# A minibinder for a tautomerase-like domain: design review

A lone tryptophan marks the binding site on this target, a 4-oxalocrotonate tautomerase-like domain-containing protein from Actinomycetes. It lies beside the target's first strand, which pairs with the first strand of an 88-residue minibinder, with target helices on either side. Every structure and effect described here is predicted, and none comes from measurement.

Target sequence: MPHVTIQHFPKSLTAEQRSRLVEQVTAAVREAFEVEERVISIALAPVPPEDWDARVYQPEIAAHREELAKAPGY

Starting binder: SNKAEKKAEKLAKKGLKAIFSIKVEMEDENGEIIATIYAELLMAEDEDTGEDEYAFYFNMSKKEPISDKKIKKLEKSFMKIMIDFLKQ

The two are predicted to dock like this:
């Protein structure tokens, strides 16, 4: 069962824009894992600007960037 | 790896910030996490050129229960979603 956390820099979004974002992510996850939408949970968590530098330098985030190595350039 | 570490520090000094992330945690029937997918979009402005620079991360700690083909499609979908988010 997929549990999705979406975090983004604070940006003024309408309720419609937020719903569209959730729908797009849900559709992508549903197709990739071949699961029903009802087993997908999504948490949307805007992060205040003052917290972004601390988040970027968390050890696990830095480790993920090193593993990326090949940014998509398709 | 030493090159990747220096790149991460250089990005930090430029003020490259994660502006969007999607984390997917897959659980089995017992609630145990069996795979994690992490995607991240980063952005900074190059002060010398005034151009915005972007980097995209995508990583999966395990590929079960998803095929490589579906993982690649998911990566492309997440990147498109994040780019569309920027255009709003």
């Amino acid at each position: 069962m997929p549990h999705v956390t979406i975090q983004h820099f604070p940006k003024s979004l309408t309720a419609e824009q937020r719903s569209r974002l959730v729908e797009q992510v849900t559709a992508a996850v549903r197709e990739a894992f071949e699961v029903e939408e009802r087993v997908i949970s999504i948490a949307l968590a805007p992060v205040p600007p003052e917290d972004w530098d601390a988040r970027v330098y968390q050890p696990e985030i830095a480790a993920h960037r090193e593993e990326l190595a090949k940014a998509p350039g398709y | 790896s030493n090159k990747a570490e220096k790149k991460a520090e250089k990005l930090a000094k430029k003020g490259l910030k994660a502006i969007f992330s999607i984390k997917v945690e897959m659980e089995d029937e017992n609630g145990e996490i069996i795979a994690t997918i992490y995607a991240e979009l980063l952005m900074a402005e190059d002060e010398d050129t005034g151009e915005d620079e972007y980097a995209f991360y995508f990583n999966m700690s395990k590929k079960e229960p998803i095929s490589d083909k579906k993982i690649k499609k998911l990566e492309k979908s997440f990147m498109k979603i994040m780019i569309d988010f920027l255009k709003q």

Each mutant is built on and compared with the working design, the best binder up to that point. All mutations are in the binder.

## The paired strands

The first mutant changes glutamate 5 to glutamine and glutamate 27 to glycine. Glu5, in the binder's first helix, has no stable contact. Glu27, in its first strand, pairs with the backbone of target Met1, and also rests against and hydrogen-bonds to target His3. The predicted verdict is inconsequential. The binder shifts, and Gly27 loses His3 but keeps the backbone bond, suggesting that this side chain is dispensable.

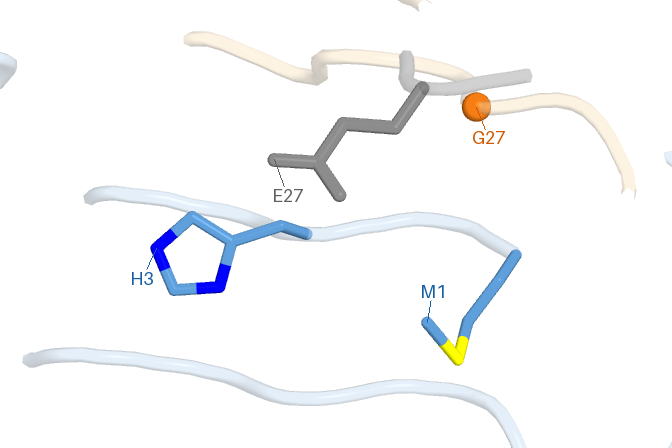
Glutamate 27 to glycine, with the old side chain in gray, the new residue in orange, and target Met1 and His3 in blue. Throughout, dashed lines are the polar contacts of just the one model drawn; the text counts only contacts that most of the models share.

Glutamate 25 to lysine reverses a charge on the same strand, where Glu25 pairs with the backbone of target His3. The mutant's affinity is estimated to be close to that of the working design. Lys25 makes the same bond, which needs no particular side chain.

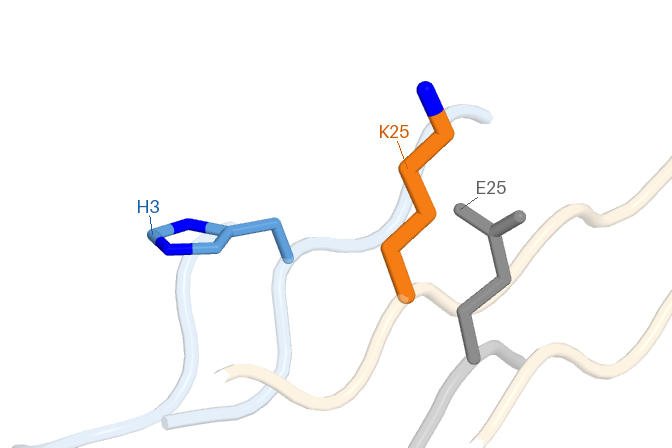
Glutamate 25 to lysine, beside target His3.

Phenylalanine 20 to methionine comes with asparagine 59 to glycine. Phe20, in the first strand, lies against target Ile6, His8 and Leu21, while Asn59, in the third, has no lasting contact. In essence, the pair pushes predicted binding upward, and both mutations enter the working design. The binder shifts: Met20 keeps His8 and Leu21, binder Ile22 takes up Ile6, and binder Gln88 loses a backbone hydrogen bond to target Lys11. A flexible chain may fit this patch more easily than a rigid ring, though neither mutation is tested alone.

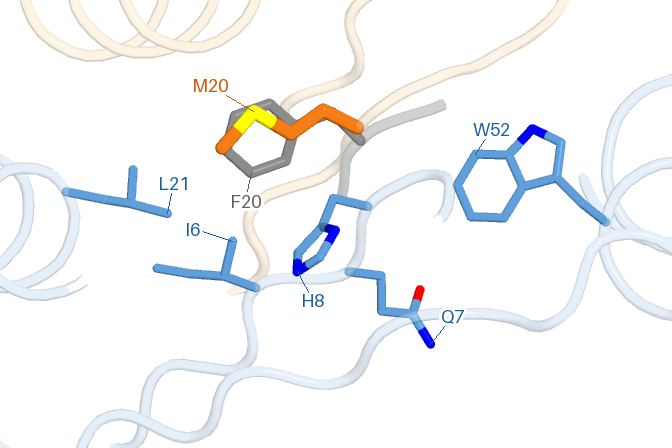
Phenylalanine 20 to methionine, among target Ile6, Gln7, His8, Leu21 and Trp52.

The next mutant combines glutamate 25 to arginine, at the backbone pairing with target His3, and methionine 60 to isoleucine, at a third-strand position with no regular contact. With both in place, the binder is predicted to bind as before. It shifts, and Arg25 adds packing against His3, which apparently counts for little.

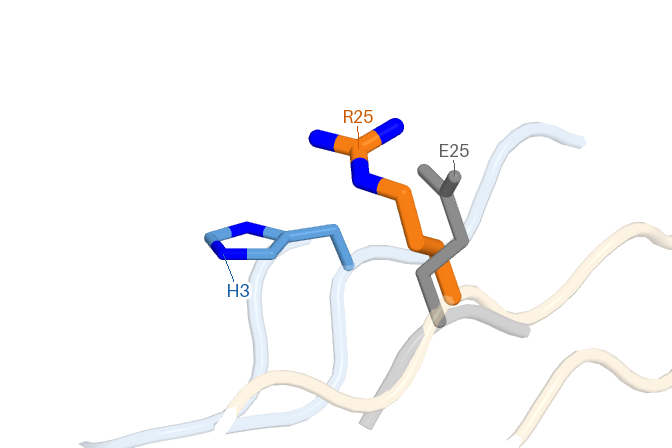
Glutamate 25 to arginine near target His3, with the old binder superimposed on the new pose.

Lysine 23 to isoleucine is joined by glycine 59 to phenylalanine. Lys23 pairs with the backbone of target Thr5, and Gly59 has no stable contact. The mutations are expected to leave binding as is. Ile23 keeps the pairing, Phe59 reaches target His64, and binder Glu40 gains a salt bridge to target Arg65. Since a large ring is tolerated at 59, glycine is probably not essential there.

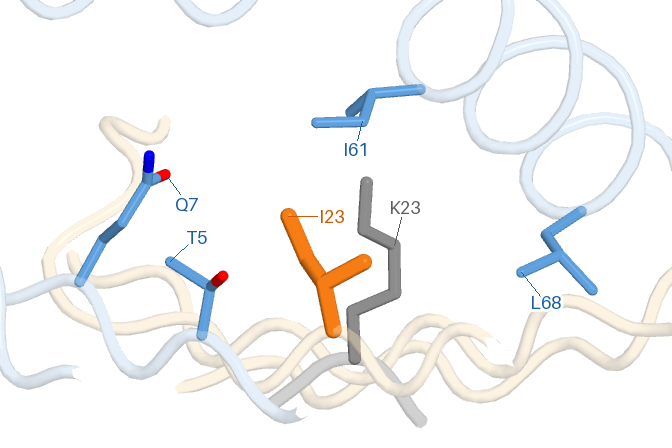
Lysine 23 to isoleucine, with target Thr5, Gln7, Ile61 and Leu68.

Isoleucine 19 to alanine shortens a first-strand residue that both pairs with target Phe9 and packs against it. According to the prediction, this mutant binds better than the working design, which it replaces. Ala19 keeps both contacts and also meets target Trp52. The binder resettles, with its Leu16 against Phe9, its Ser21 replacing its Ala18 against Trp52, and its Glu5 in a salt bridge with target Arg65, although Ser21 loses a hydrogen bond to target Gln7. Removing branched bulk probably lets the strand sit more snugly against the two aromatic rings.

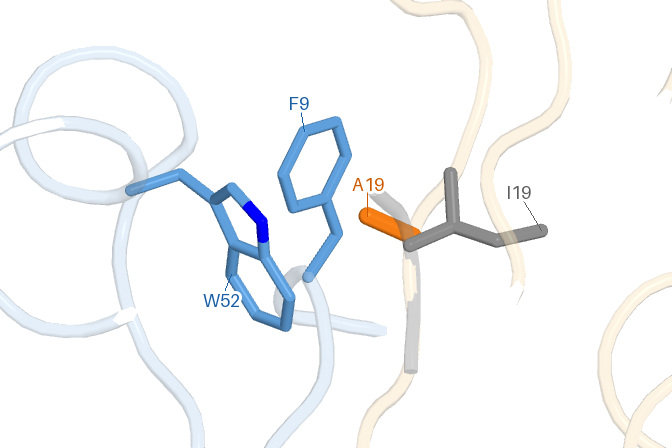
Isoleucine 19 to alanine, beside target Phe9 and Trp52.

## The two faces of the sheet

Tyrosine 38 to glutamine accompanies aspartate 68 to glutamate. Tyr38, in the second strand, rests on target Glu60 and Ile61, while Asp68, in the second helix, has no lasting contact. The computed verdict is that the pair is inconsequential. Glu68 stays free and Gln38 retains only Glu60. Binder Glu40 may compensate by touching Ile61 and hydrogen-bonding to target Trp52.

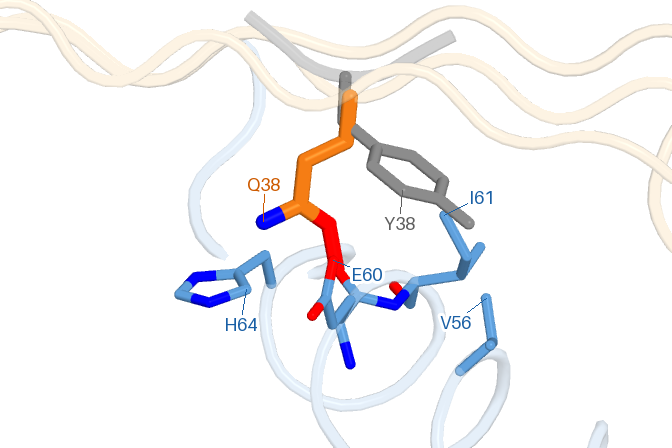
Tyrosine 38 to glutamine, with target Val56, Glu60, Ile61 and His64.

Glutamate 25 to glutamine and methionine 26 to tryptophan alter first-strand neighbors. Glu25 pairs with target His3, and Met26 lies against target Pro2 and Phe33. Estimated affinity stays near that of the working design. These contacts persist and Trp26 also reaches target Val35, so the patch seems to accept a larger hydrophobic group without rewarding it.

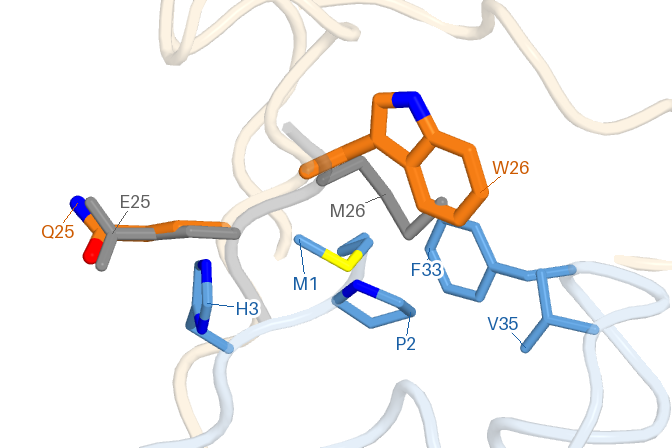
Methionine 26 to tryptophan and glutamate 25 to glutamine, with target Met1, Pro2, His3, Phe33 and Val35.

Methionine 20 to isoleucine changes the residue against target His8 and Leu21. Basically, it moves predicted binding nowhere. Ile20 trades Leu21 for target Ile6, and binder Glu5 loses its salt bridge. The two nonaromatic hydrophobic side chains appear to serve about equally well.

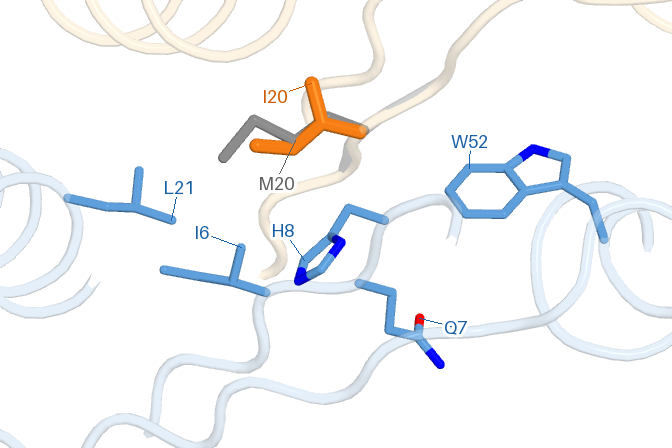
Methionine 20 to isoleucine, among target Ile6, Gln7, His8, Leu21 and Trp52.

## Along the binder's second helix

Tyrosine 38 to proline is paired with lysine 70 to asparagine. Tyr38 touches target Glu60 and Ile61. Lys70 hydrogen-bonds to the backbone of target Glu31, touches target Ala32 and forms a salt bridge with target Glu34. Once both mutations are made, the modelled binder holds the target as before. Pro38 meets target His64, while Asn70 hydrogen-bonds to Glu34 and the Ala32 backbone. Neutral hydrogen bonds may stand in for the charge pair.

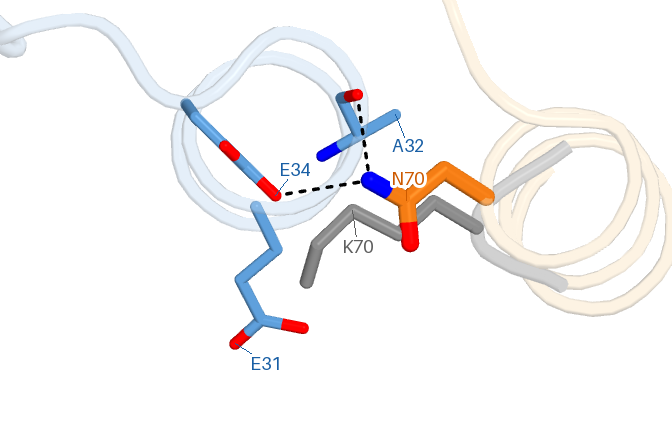
Lysine 70 to asparagine, beside target Glu31, Ala32 and Glu34.

Glutamate 9 to valine and leucine 86 to serine alter the first and second helices, respectively. Glu9 only grazes target Tyr57, as Leu86 does target Lys11. The pair is expected to leave binding unchanged. Val9 has no stable contact and Ser86 still just brushes Lys11, so there is probably little to lose at either position.

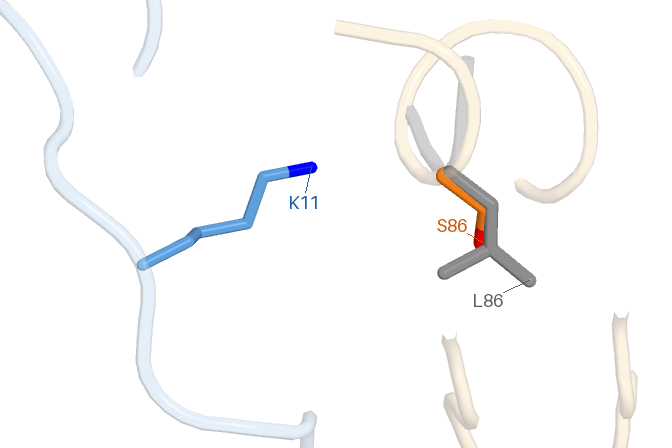
Leucine 86 to serine, near target Lys11.

Glutamate 27 to glutamine comes with leucine 74 to arginine. Glu27 contacts target Met1 and His3, and Leu74, in the second helix, covers target Ala28 and Ala32. By the prediction, the mutant binds no differently from the working design. Gln27 keeps only the Met1 pairing. Arg74 leaves Ala28 and forms a salt bridge with target Glu31, while binder Ile66 loses target Ala32 and Phe33. The gains and losses may cancel.

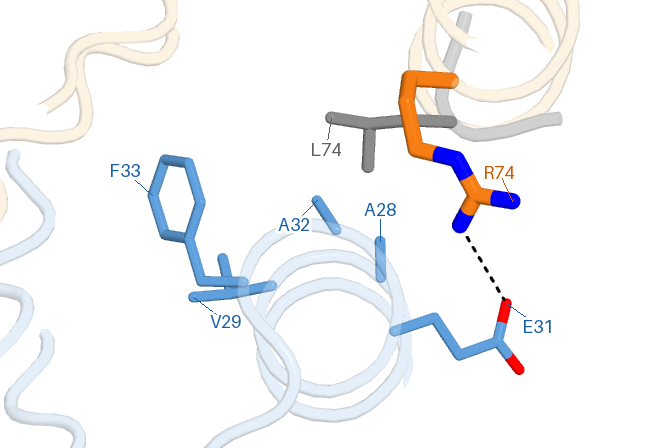
Leucine 74 to arginine, with target Ala28, Val29, Glu31, Ala32 and Phe33.

## The binder's first helix and the sheet beside it

Glutamate 5 to arginine is combined with glutamate 27 to aspartate. Glu5 forms a salt bridge with target Arg65, and Glu27 contacts target Met1 and His3. The verdict on predicted binding is inconsequential. Arg5 hydrogen-bonds to target Tyr57 instead, and Asp27 bonds to both Met1 and His3. The Glu5 salt bridge therefore looks replaceable.

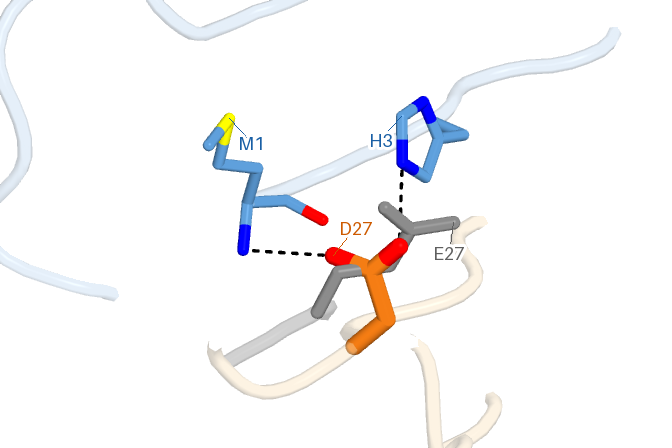
Glutamate 27 to aspartate, beside target Met1 and His3.

Serine 21 to proline changes a first-strand residue that pairs with the backbone of target Gln7 and touches target Trp52. The mutant's affinity is estimated to be far lower than that of the working design. Pro21 touches target Phe9 and Trp52, but its Gln7 pairing is gone, as is the backbone bond between binder Ala19 and Phe9. The binder shifts, and its Lys23 now pairs with Gln7. Proline has no amide hydrogen to donate and constrains the backbone, which probably disrupts this end of the shared sheet.

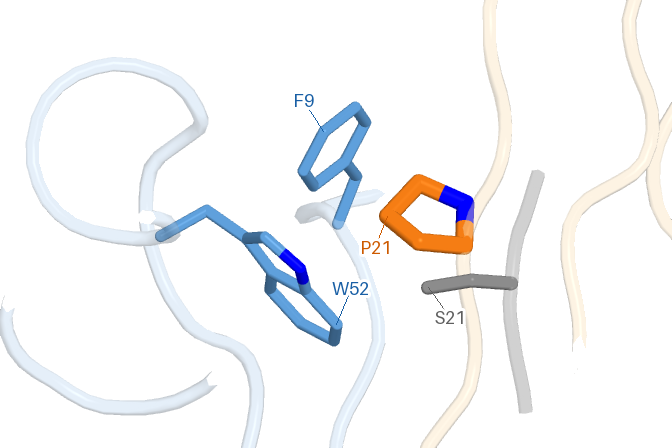
Serine 21 to proline near target Phe9 and Trp52, with the old binder superimposed on the new pose.

Methionine 20 to isoleucine now appears with leucine 86 to isoleucine. Met20 lies against target His8 and Leu21, and Leu86 skims target Lys11. In effect, the pair pushes predicted binding neither up nor down. Ile20 again meets target Ile6 and His8, and Ile86 stays marginal, consistent with both positions tolerating conservative swaps.

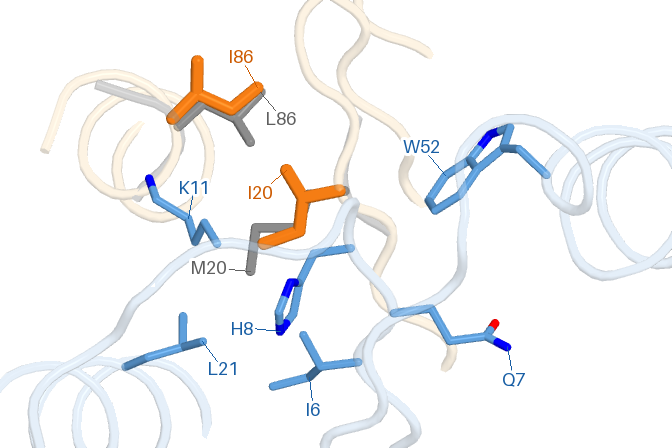
Methionine 20 to isoleucine and leucine 86 to isoleucine, with target Ile6, Gln7, His8, Lys11, Leu21 and Trp52.

Alanine 12 to leucine accompanies tyrosine 57 to leucine. Ala12, in the first helix, has no stable contact in the working design, while the binder's Tyr57, in the third strand, touches target Ile61. With both in place, the binder is predicted to bind more tightly, and the mutant becomes the working design. Both leucines pack against the target's Tyr57, as do binder Ala8 and Glu9. Leu57 keeps Ile61, and binder Glu40 hydrogen-bonds to target Trp52. Enclosing the target's tyrosine ring in nonpolar surface is a plausible cause, but the credit cannot be divided between the mutations.

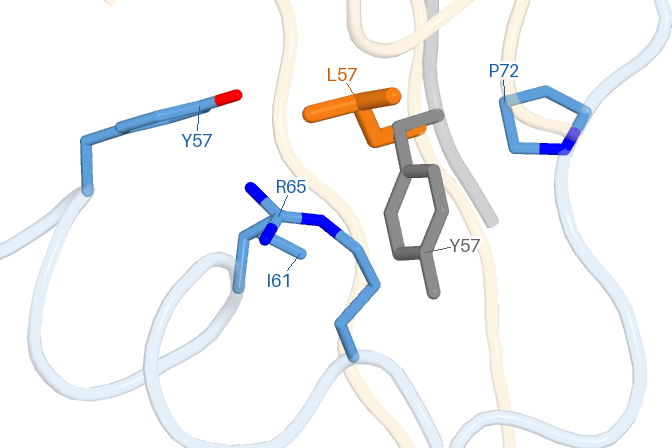
Binder tyrosine 57 to leucine, with target Tyr57, Ile61, Arg65 and Pro72.

Glutamate 5 to threonine is joined by valine 24 to histidine. Glu5 touches target Ile61 and forms a salt bridge with target Arg65, and Val24, in the first strand, sits against target Val4. The pair is expected to weaken binding and is not kept. Thr5 touches Arg65 without the charge pair, and His24 meets target Val4, Val29 and Phe33. Binder Ile22 loses target Ile6, and binder Lys23 loses a salt bridge with target Glu60. Because other mutants tolerate changes at position 5, the likelier cause is a bulky polar ring in a hydrophobic patch, though it is not tested alone.

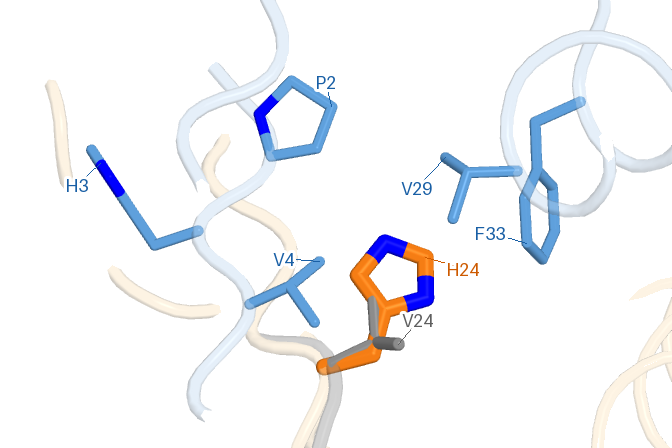
Valine 24 to histidine, among target Pro2, His3, Val4, Val29 and Phe33.

## The whole interface

The best design carries five mutations: alanine 12 to leucine, isoleucine 19 to alanine, phenylalanine 20 to methionine, tyrosine 57 to leucine and asparagine 59 to glycine. It is predicted to bind far better than the starting binder, and its interface is modelled with confidence.

Final binder: SNKAEKKAEKLLKKGLKAAMSIKVEMEDENGEIIATIYAELLMAEDEDTGEDEYAFLFGMSKKEPISDKKIKKLEKSFMKIMIDFLKQ

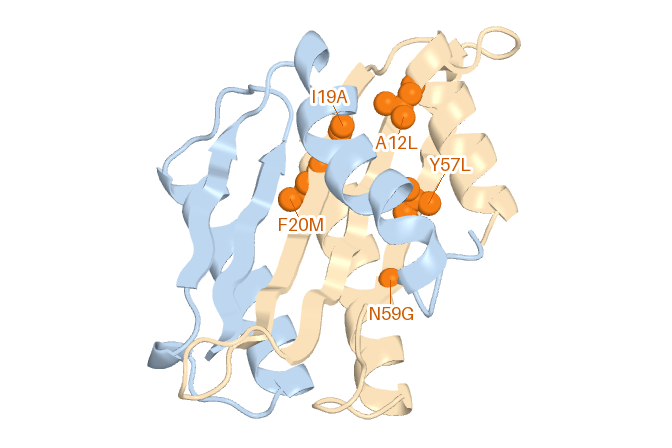
The final complex, with the target in pale blue, the binder in pale orange and the side chains that differ from the start as orange spheres.

The predictions favor an unbroken strand pairing, with binder positions 19, 21, 23, 25 and 27 bonded to the backbones of target Phe9, Gln7, Thr5, His3 and Met1. The side chains at 23, 25 and 27 can vary, but at 19, beside target Phe9 and Trp52, a small alanine is preferred to isoleucine.

Around that strand they favor moderately sized hydrophobic residues: methionine or isoleucine at 20, valine at 24, and leucines at 12 and 57 together against target Tyr57. Binder Phe78, Ile81 and Phe85 cover the target's first helix, though their contribution is untested. Exchanging peripheral salt bridges or adding bulk at 26 brings no predicted gain. The predictions argue most strongly against proline at 21 and, less certainly, against a large polar residue at 24.